# Mutating an antibody Fv against an AlpA family phage regulatory protein

Target, a bacterial AlpA family phage regulatory protein: MHSNEVASQATPAAVIPETGLMRIRQILGDKKRQLPAIIPVSMSTWYAGIKDGRYPRPVRLGRGSVAWRAEDIRRLVEQGVAVGGARG

Starting Fv, with each chain numbered sequentially: VH: QVQLVQSGAEVKKPGSSVKVSCKASGGSFDDDAISWVRQAPGQGLEWMGGIIPLIVEANYAQKFQGRVTITADESTSTAYMELSSLRSEDTAVYYCARVDFVKSSSSPDFVPVPDIWGQGTTVTVSS VL: QSALTQPASVSASPGQSITISCTGTSSDPGSPDNASWYQQHPGKAPKLLIFDVSKRASGVSHRFSGSKSGNTASLTISGLQAEDEADYYCASSDDDFRAVFGTGTKVTVL

All structures and binding effects described here were predicted by computation, and none was measured.

Mutant 1. The heavy-chain Pro53Ile/Ile55Leu/Pro108Ser/Asp109Glu form of the binder was predicted to grip the target more tightly than the starting design, and it became the current lead. In CDR-H2, Leu55 kept the old contacts with target Met43 and Trp68 but exchanged Ile24 for Trp46 and Tyr47, aromatic partners well suited to leucine. In CDR-H3, the longer Glu109 kept the hydrogen bond to target Thr45 and also reached the side chain and backbone of Ser42. Positions 53 and 108 made little or no contact, although no mutation was tested alone.

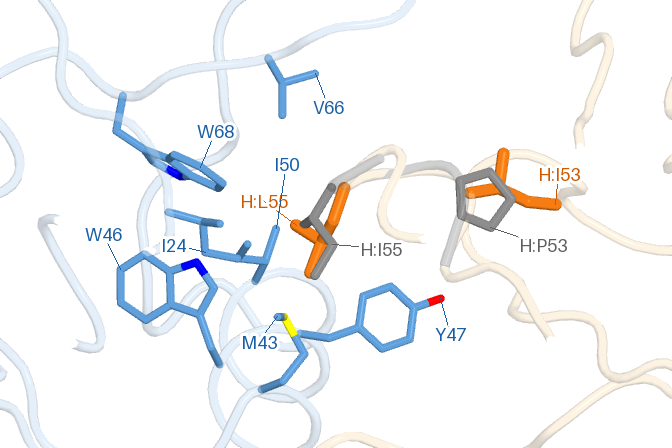
Heavy-chain Ile55Leu and Pro53Ile, with old side chains in gray, new ones in orange, and target residues including Met43, Trp46, Tyr47 and Trp68 in blue. Dashes in these pictures mark polar contacts in a single prediction; the text goes by what most predictions agree on, which may be fewer bonds.

Mutant 2. In simulations of the complex, the heavy-chain Ser108Glu variant was predicted to bind about as favorably as the current lead, which was retained. Serine at this CDR-H3 position had only grazed target Thr45, and glutamate found no lasting partner, suggesting a peripheral site.

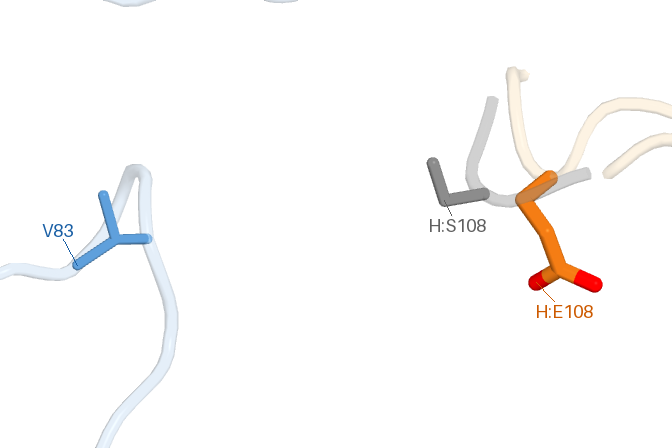
Heavy-chain Ser108Glu, shown with target Val83.

Mutant 3. For heavy-chain Ile52Met/Leu54Tyr/Ser108Ile with light-chain Phe97Ala, the predicted strength of binding shrank sharply. The complex could not be modelled reliably, so the new contacts were unknown. In the lead, heavy-chain Ile52 lay against target Met43 and Tyr47, and heavy-chain Leu54 against target Tyr47, Ile50 and Pro58. Reshaping this hydrophobic CDR-H2 patch may have spoiled its fit.

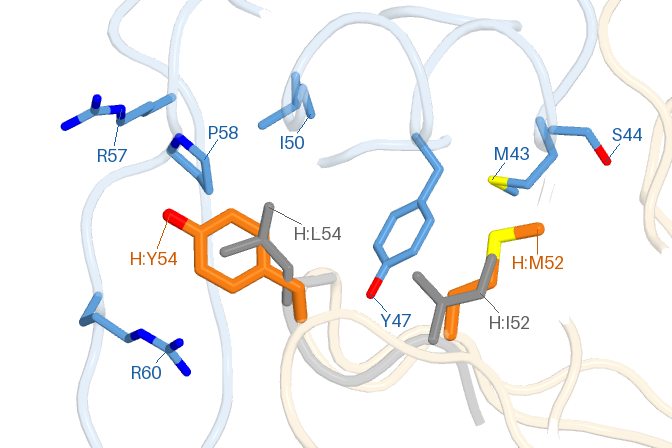
Heavy-chain Leu54Tyr and Ile52Met, with target residues including Met43, Tyr47, Ile50 and Pro58.

Mutant 4. The form carrying heavy-chain Pro112Leu and light-chain Phe97Tyr was predicted to grip the target less tightly than the current lead. Both original residues had brushed target Ser44; the tyrosine still did, while the leucine made no stable contact. Heavy-chain Glu109 lost its hydrogen bonds to target Ser42, and the heavy-chain Phe110 backbone lost its bond to target Thr45. The rigid proline may have helped hold CDR-H3 in shape.

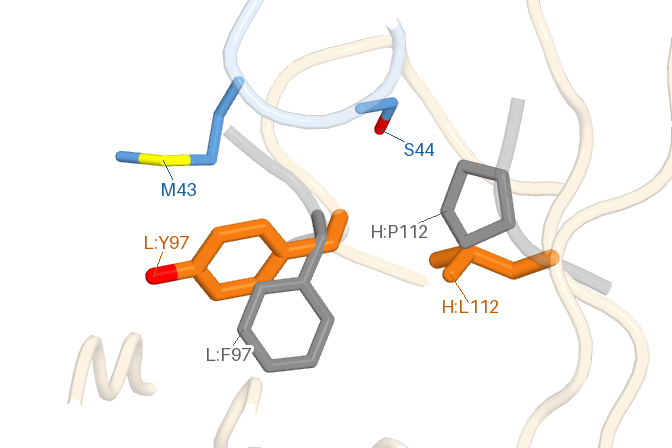
Light-chain Phe97Tyr and heavy-chain Pro112Leu, with target Met43 and Ser44.

Mutant 5. In simulations, the heavy-chain Leu54Phe variant was predicted to bind less favorably than the current lead. The ring met the same target residues as leucine, namely Tyr47, Ile50 and Pro58. However, neighboring heavy-chain Leu55 lost contact with target Met43, while heavy-chain Asp31 gained contact with target Lys51. The extra bulk probably shifted the loop without improving its fit.

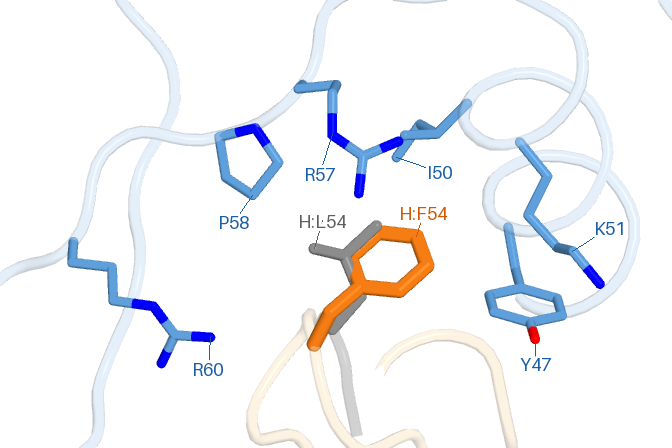
Heavy-chain Leu54Phe, with target residues including Tyr47, Ile50 and Pro58.

Mutant 6. For heavy-chain Leu54Gly/Phe101Asp/Ser108Lys with light-chain Asp95Asn, computed binding strength fell far below that of the current lead. No dependable structure emerged. Glycine removed the side chain that had covered target Tyr47, Ile50 and Pro58, and aspartate replaced a CDR-H3 ring that had rested on target Ser44 and Tyr47. Stripping nonpolar cover from that tyrosine was a plausible cause.

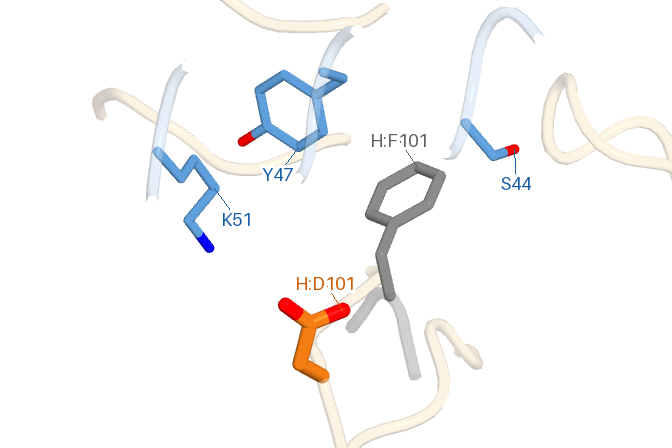
Heavy-chain Phe101Asp laid onto the earlier design's pose, with target Ser44, Tyr47 and Lys51.

Mutant 7. The heavy-chain Ala33Leu/Glu57Asn/Phe101Asp/Phe110Tyr form was expected to hold the target less tightly than the current lead. Asp101 traded packing against target Ser44 and Tyr47 for a salt bridge to Lys51. Phe110 had lain across target Ser44, Thr45 and Ala48, with its backbone bonded to Thr45, whereas Tyr110 made no persistent contact. Contacts at positions 33 and 57 were unchanged. The salt bridge and some new packing elsewhere apparently could not offset the CDR-H3 losses.

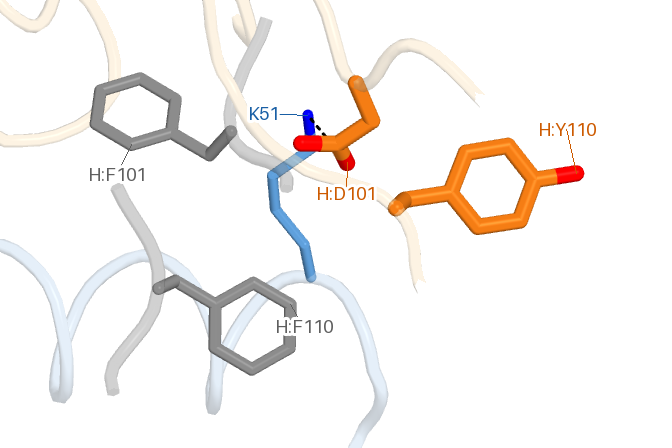
Heavy-chain Phe110Tyr and Phe101Asp with target Lys51, the old binder laid onto the new pose.

Mutant 8. In the modelled complex, the heavy-chain Leu55Val/Val56Ser/Phe101Tyr/Phe110Leu variant was predicted to bind less favorably than the current lead. The shorter Val55 touched target Ile24 and Trp68 but no longer reached Met43, Trp46 or Tyr47. In CDR-H3, Tyr101 lost target Ser44 and Leu110 lost target Thr45. Heavy-chain Ser56 replaced packing against target Gly64 with a hydrogen bond to its backbone and contact with Val66, but such gains seemed too small to compensate.

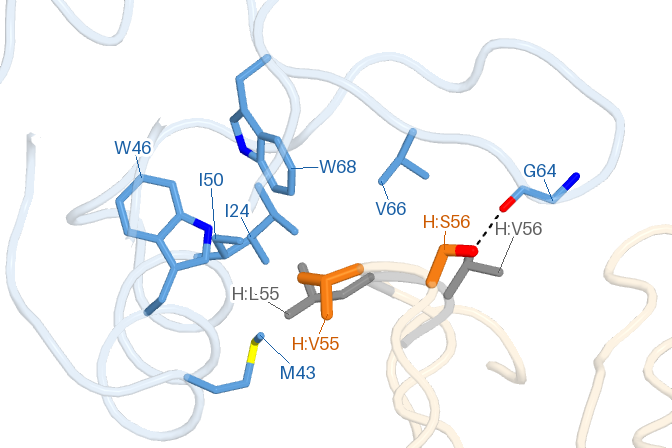
Heavy-chain Leu55Val and Val56Ser, with target residues including Ile24, Gly64, Val66 and Trp68.

Mutant 9. For the light-chain Asp96Ser variant, the predicted strength of binding persisted at about the same level, and the current lead stayed in place. This CDR-L3 mutation exchanged a salt bridge to target Arg25 for a glancing contact with Ser44. The bridge was probably worth little, as is common when water competes for both charges.

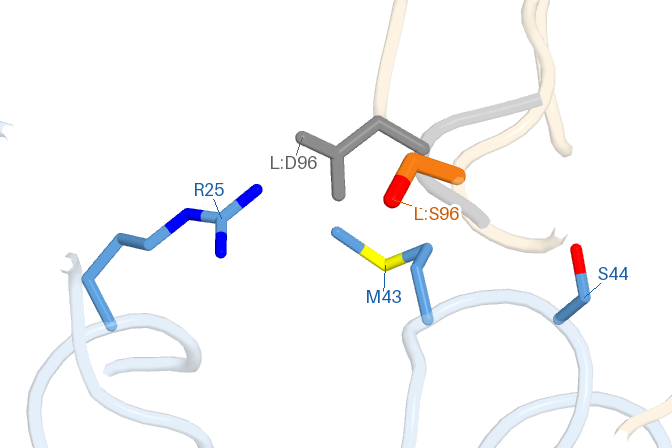
Light-chain Asp96Ser, with target Arg25, Met43 and Ser44.

Mutant 10. The heavy-chain Asp31Glu/Leu55Arg/Phe101Asp/Phe110Tyr form was predicted to grip the target far less tightly than the current lead. Its position on the target was uncertain. Leu55 had nestled among target Met43, Trp46, Tyr47 and Trp68, where a long, charged arginine would likely be hard to bury. Both CDR-H3 phenylalanines and the CDR-H1 partner of target Arg57 changed too, so the cause could not be isolated.

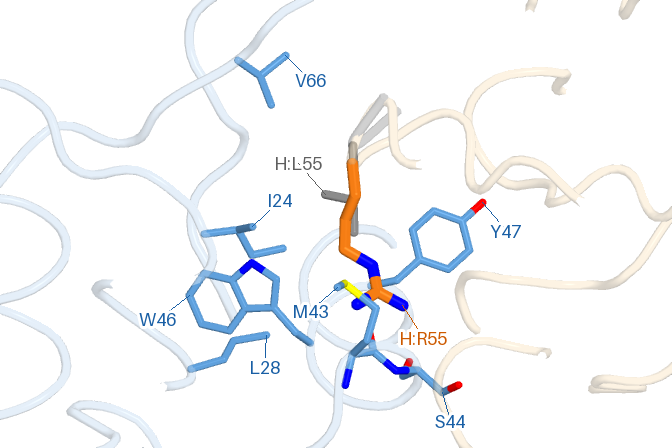
Heavy-chain Leu55Arg laid onto the earlier design's pose, with target residues including Ile24, Met43, Trp46 and Tyr47.

Mutant 11. In simulations, the light-chain Pro32Val/Asp95Phe variant was predicted to bind more favorably than the current lead and replaced it. Position 32, in CDR-L1, had no regular target contact before or after. In CDR-L3, Asp95 had touched target Ser42 and shared a backbone hydrogen bond with Met43, whereas Phe95 bonded through its backbone to target Ser42 and Ser44. Heavy-chain Glu109 lost its bond to the target Ser42 backbone. The gain may have come from reseating CDR-L3, although the two mutations were not separated.

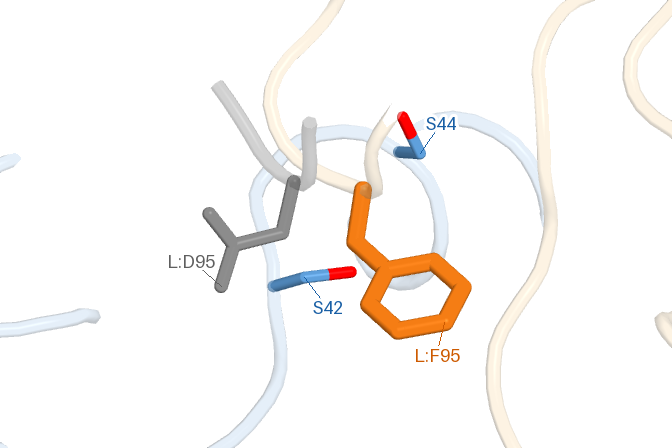
Light-chain Asp95Phe, with target Ser42 and Ser44.

Mutant 12. For the heavy-chain Phe101Val variant, the computed strength of binding grew greatly, making it the current lead. Valine kept the contact with target Tyr47 and exchanged Ser44 for Ala48. Target Ser44 now formed a hydrogen bond with the heavy-chain Phe110 backbone and packed against heavy-chain Pro112, though a few contacts elsewhere lapsed. A compact hydrophobic side chain apparently let CDR-H3 settle against the target helix in a way that the larger rings and charged aspartate had not.

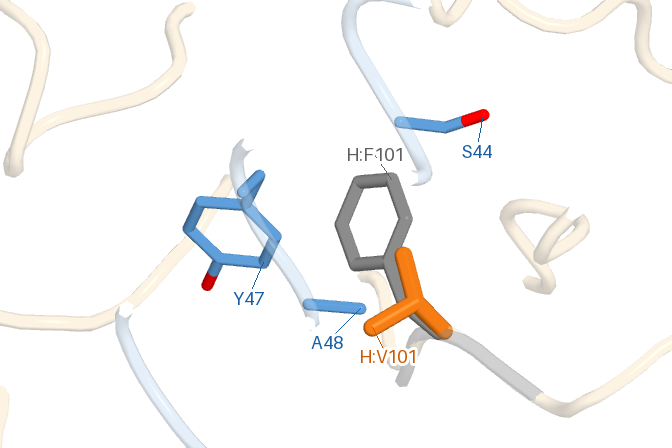
Heavy-chain Phe101Val, with target Ser44, Tyr47 and Ala48.

Mutant 13. The heavy-chain Leu55Ile/Val101Phe/Ser108Pro/Glu109Asp form was predicted to hold the target far less tightly than the current lead. Each mutation restored a starting residue. Ile55 gained target Met43 but lost Ile24, Trp46 and Tyr47. Phe101 returned to target Ser44, and heavy-chain Phe110 lost its hold on target Thr45. Asp109 still bonded to target Ser42 and Thr45. Given mutant 12, the ring at position 101 probably explained much of the decline.

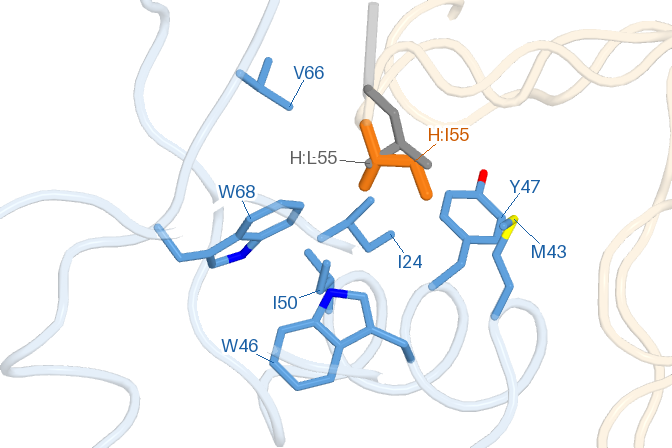
Heavy-chain Leu55Ile, with target residues including Ile24, Met43, Trp46, Tyr47 and Trp68.

Mutant 14. In simulations, the light-chain Phe97Leu variant was computed to bind less favorably than the current lead. Once marginal, this CDR-L3 ring by now lay against target Met43, Ser44 and Tyr47, whereas leucine only skimmed Ser44. Heavy-chain contacts also rearranged, with some gains but loss of the links to target Ser44 acquired in mutant 12. Leucine seemed too small to replace the broad aromatic face.

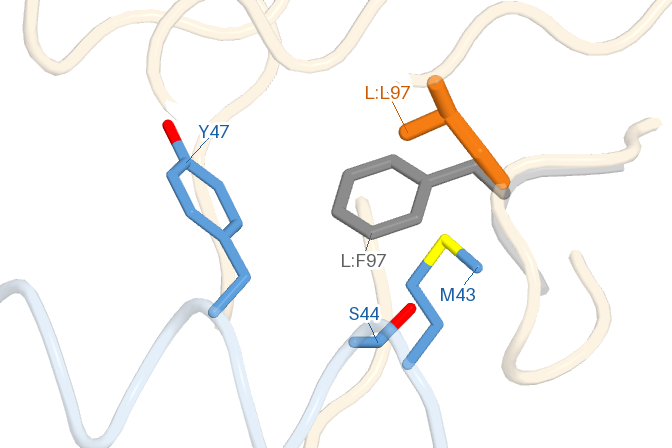
Light-chain Phe97Leu, with target Met43, Ser44 and Tyr47.

Mutant 15. For heavy-chain Asp31His/Glu57Val/Phe110Thr with light-chain Asp96Ile, predicted binding strength dropped steeply from that of the current lead. With no trustworthy model of the complex, only the old contacts offered clues. Histidine removed the negative charge paired with target Arg57, threonine removed the ring covering target Thr45 and Ala48, and valine shortened a side chain that had met target Met43. Any of these could have contributed.

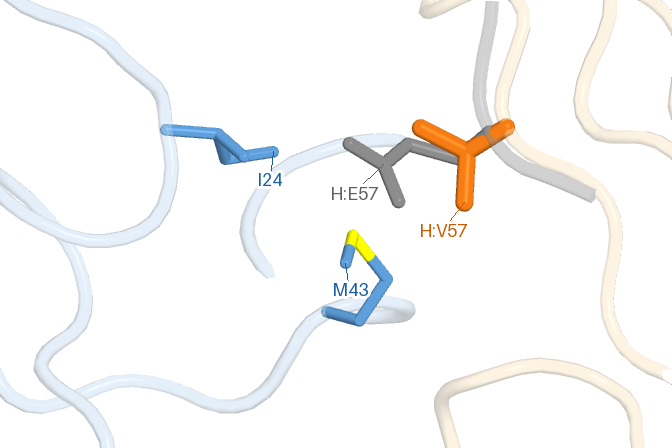
Heavy-chain Glu57Val laid onto the earlier design's pose, with target Ile24 and Met43.

Mutant 16. The heavy-chain Ile52Met/Glu57Val/Ser108Arg/Phe110Lys form was expected to grip the target far less tightly than the current lead. It too could not be placed with confidence. Lysine put a charge where phenylalanine had covered target Thr45 and Ala48, while the CDR-H2 mutations altered partners of target Met43, so both loops may have been unseated.

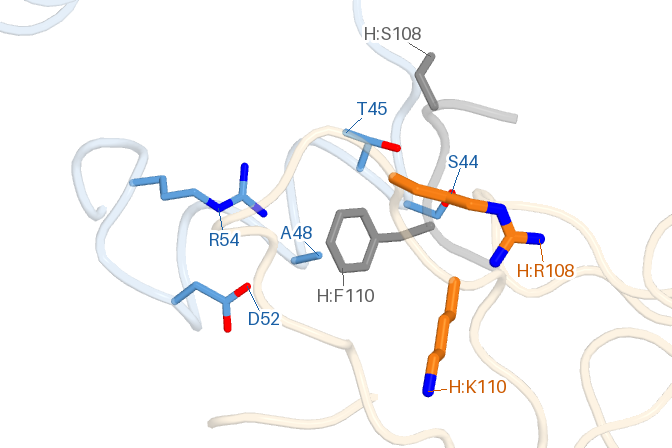
Heavy-chain Phe110Lys and Ser108Arg laid onto the earlier design's pose, with target residues including Ser44, Thr45 and Ala48.

The best design was mutant 12, which had a confidently modelled interface and was predicted to bind far better than the starting Fv. It carried heavy-chain Pro53Ile/Ile55Leu/Phe101Val/Pro108Ser/Asp109Glu and light-chain Pro32Val/Asp95Phe.

Final Fv: VH: QVQLVQSGAEVKKPGSSVKVSCKASGGSFDDDAISWVRQAPGQGLEWMGGIIILLVEANYAQKFQGRVTITADESTSTAYMELSSLRSEDTAVYYCARVDVVKSSSSSEFVPVPDIWGQGTTVTVSS VL: QSALTQPASVSASPGQSITISCTGTSSDPGSVDNASWYQQHPGKAPKLLIFDVSKRASGVSHRFSGSKSGNTASLTISGLQAEDEADYYCASSDFDFRAVFGTGTKVTVL

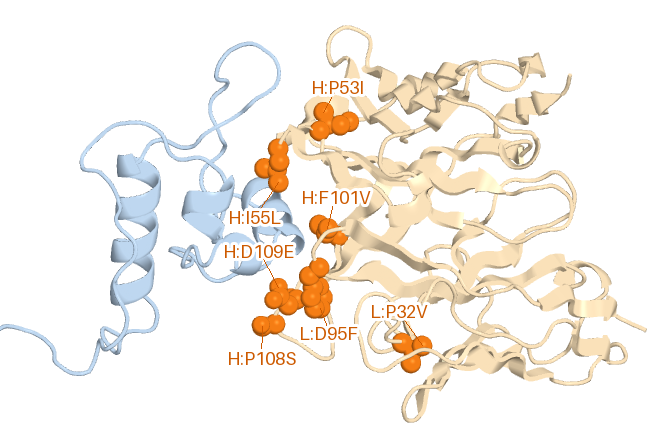
The whole final complex, with the target in pale blue, the binder in pale orange, and side chains that differ from the start as orange spheres.

The predictions favored closely fitted hydrophobic cover over the target helix from Met43 to Ile50, especially Tyr47. On the heavy chain, this meant aliphatic Ile52, Leu54 and Leu55, aromatic Phe110 and, most clearly, a compact valine at 101. On the light chain, it meant phenylalanine at 97. Polar contacts bordered this core: heavy-chain Glu109 bonded to target Ser42 and Thr45, the light-chain Phe95 backbone bonded to target Ser44, and acidic heavy-chain Asp31 and Glu74 paired with target Arg57 and Arg60, respectively. The separate value of these bonds was not established.

Single mutations argued against phenylalanine at heavy-chain 54 or 101 and leucine at light-chain 97. Combined mutations suggested, less firmly, avoiding charge at heavy-chain 55, 101 and 110, and preserving heavy-chain Phe110 and Pro112. Glutamate at heavy-chain 108 and serine at light-chain 96 made little predicted difference.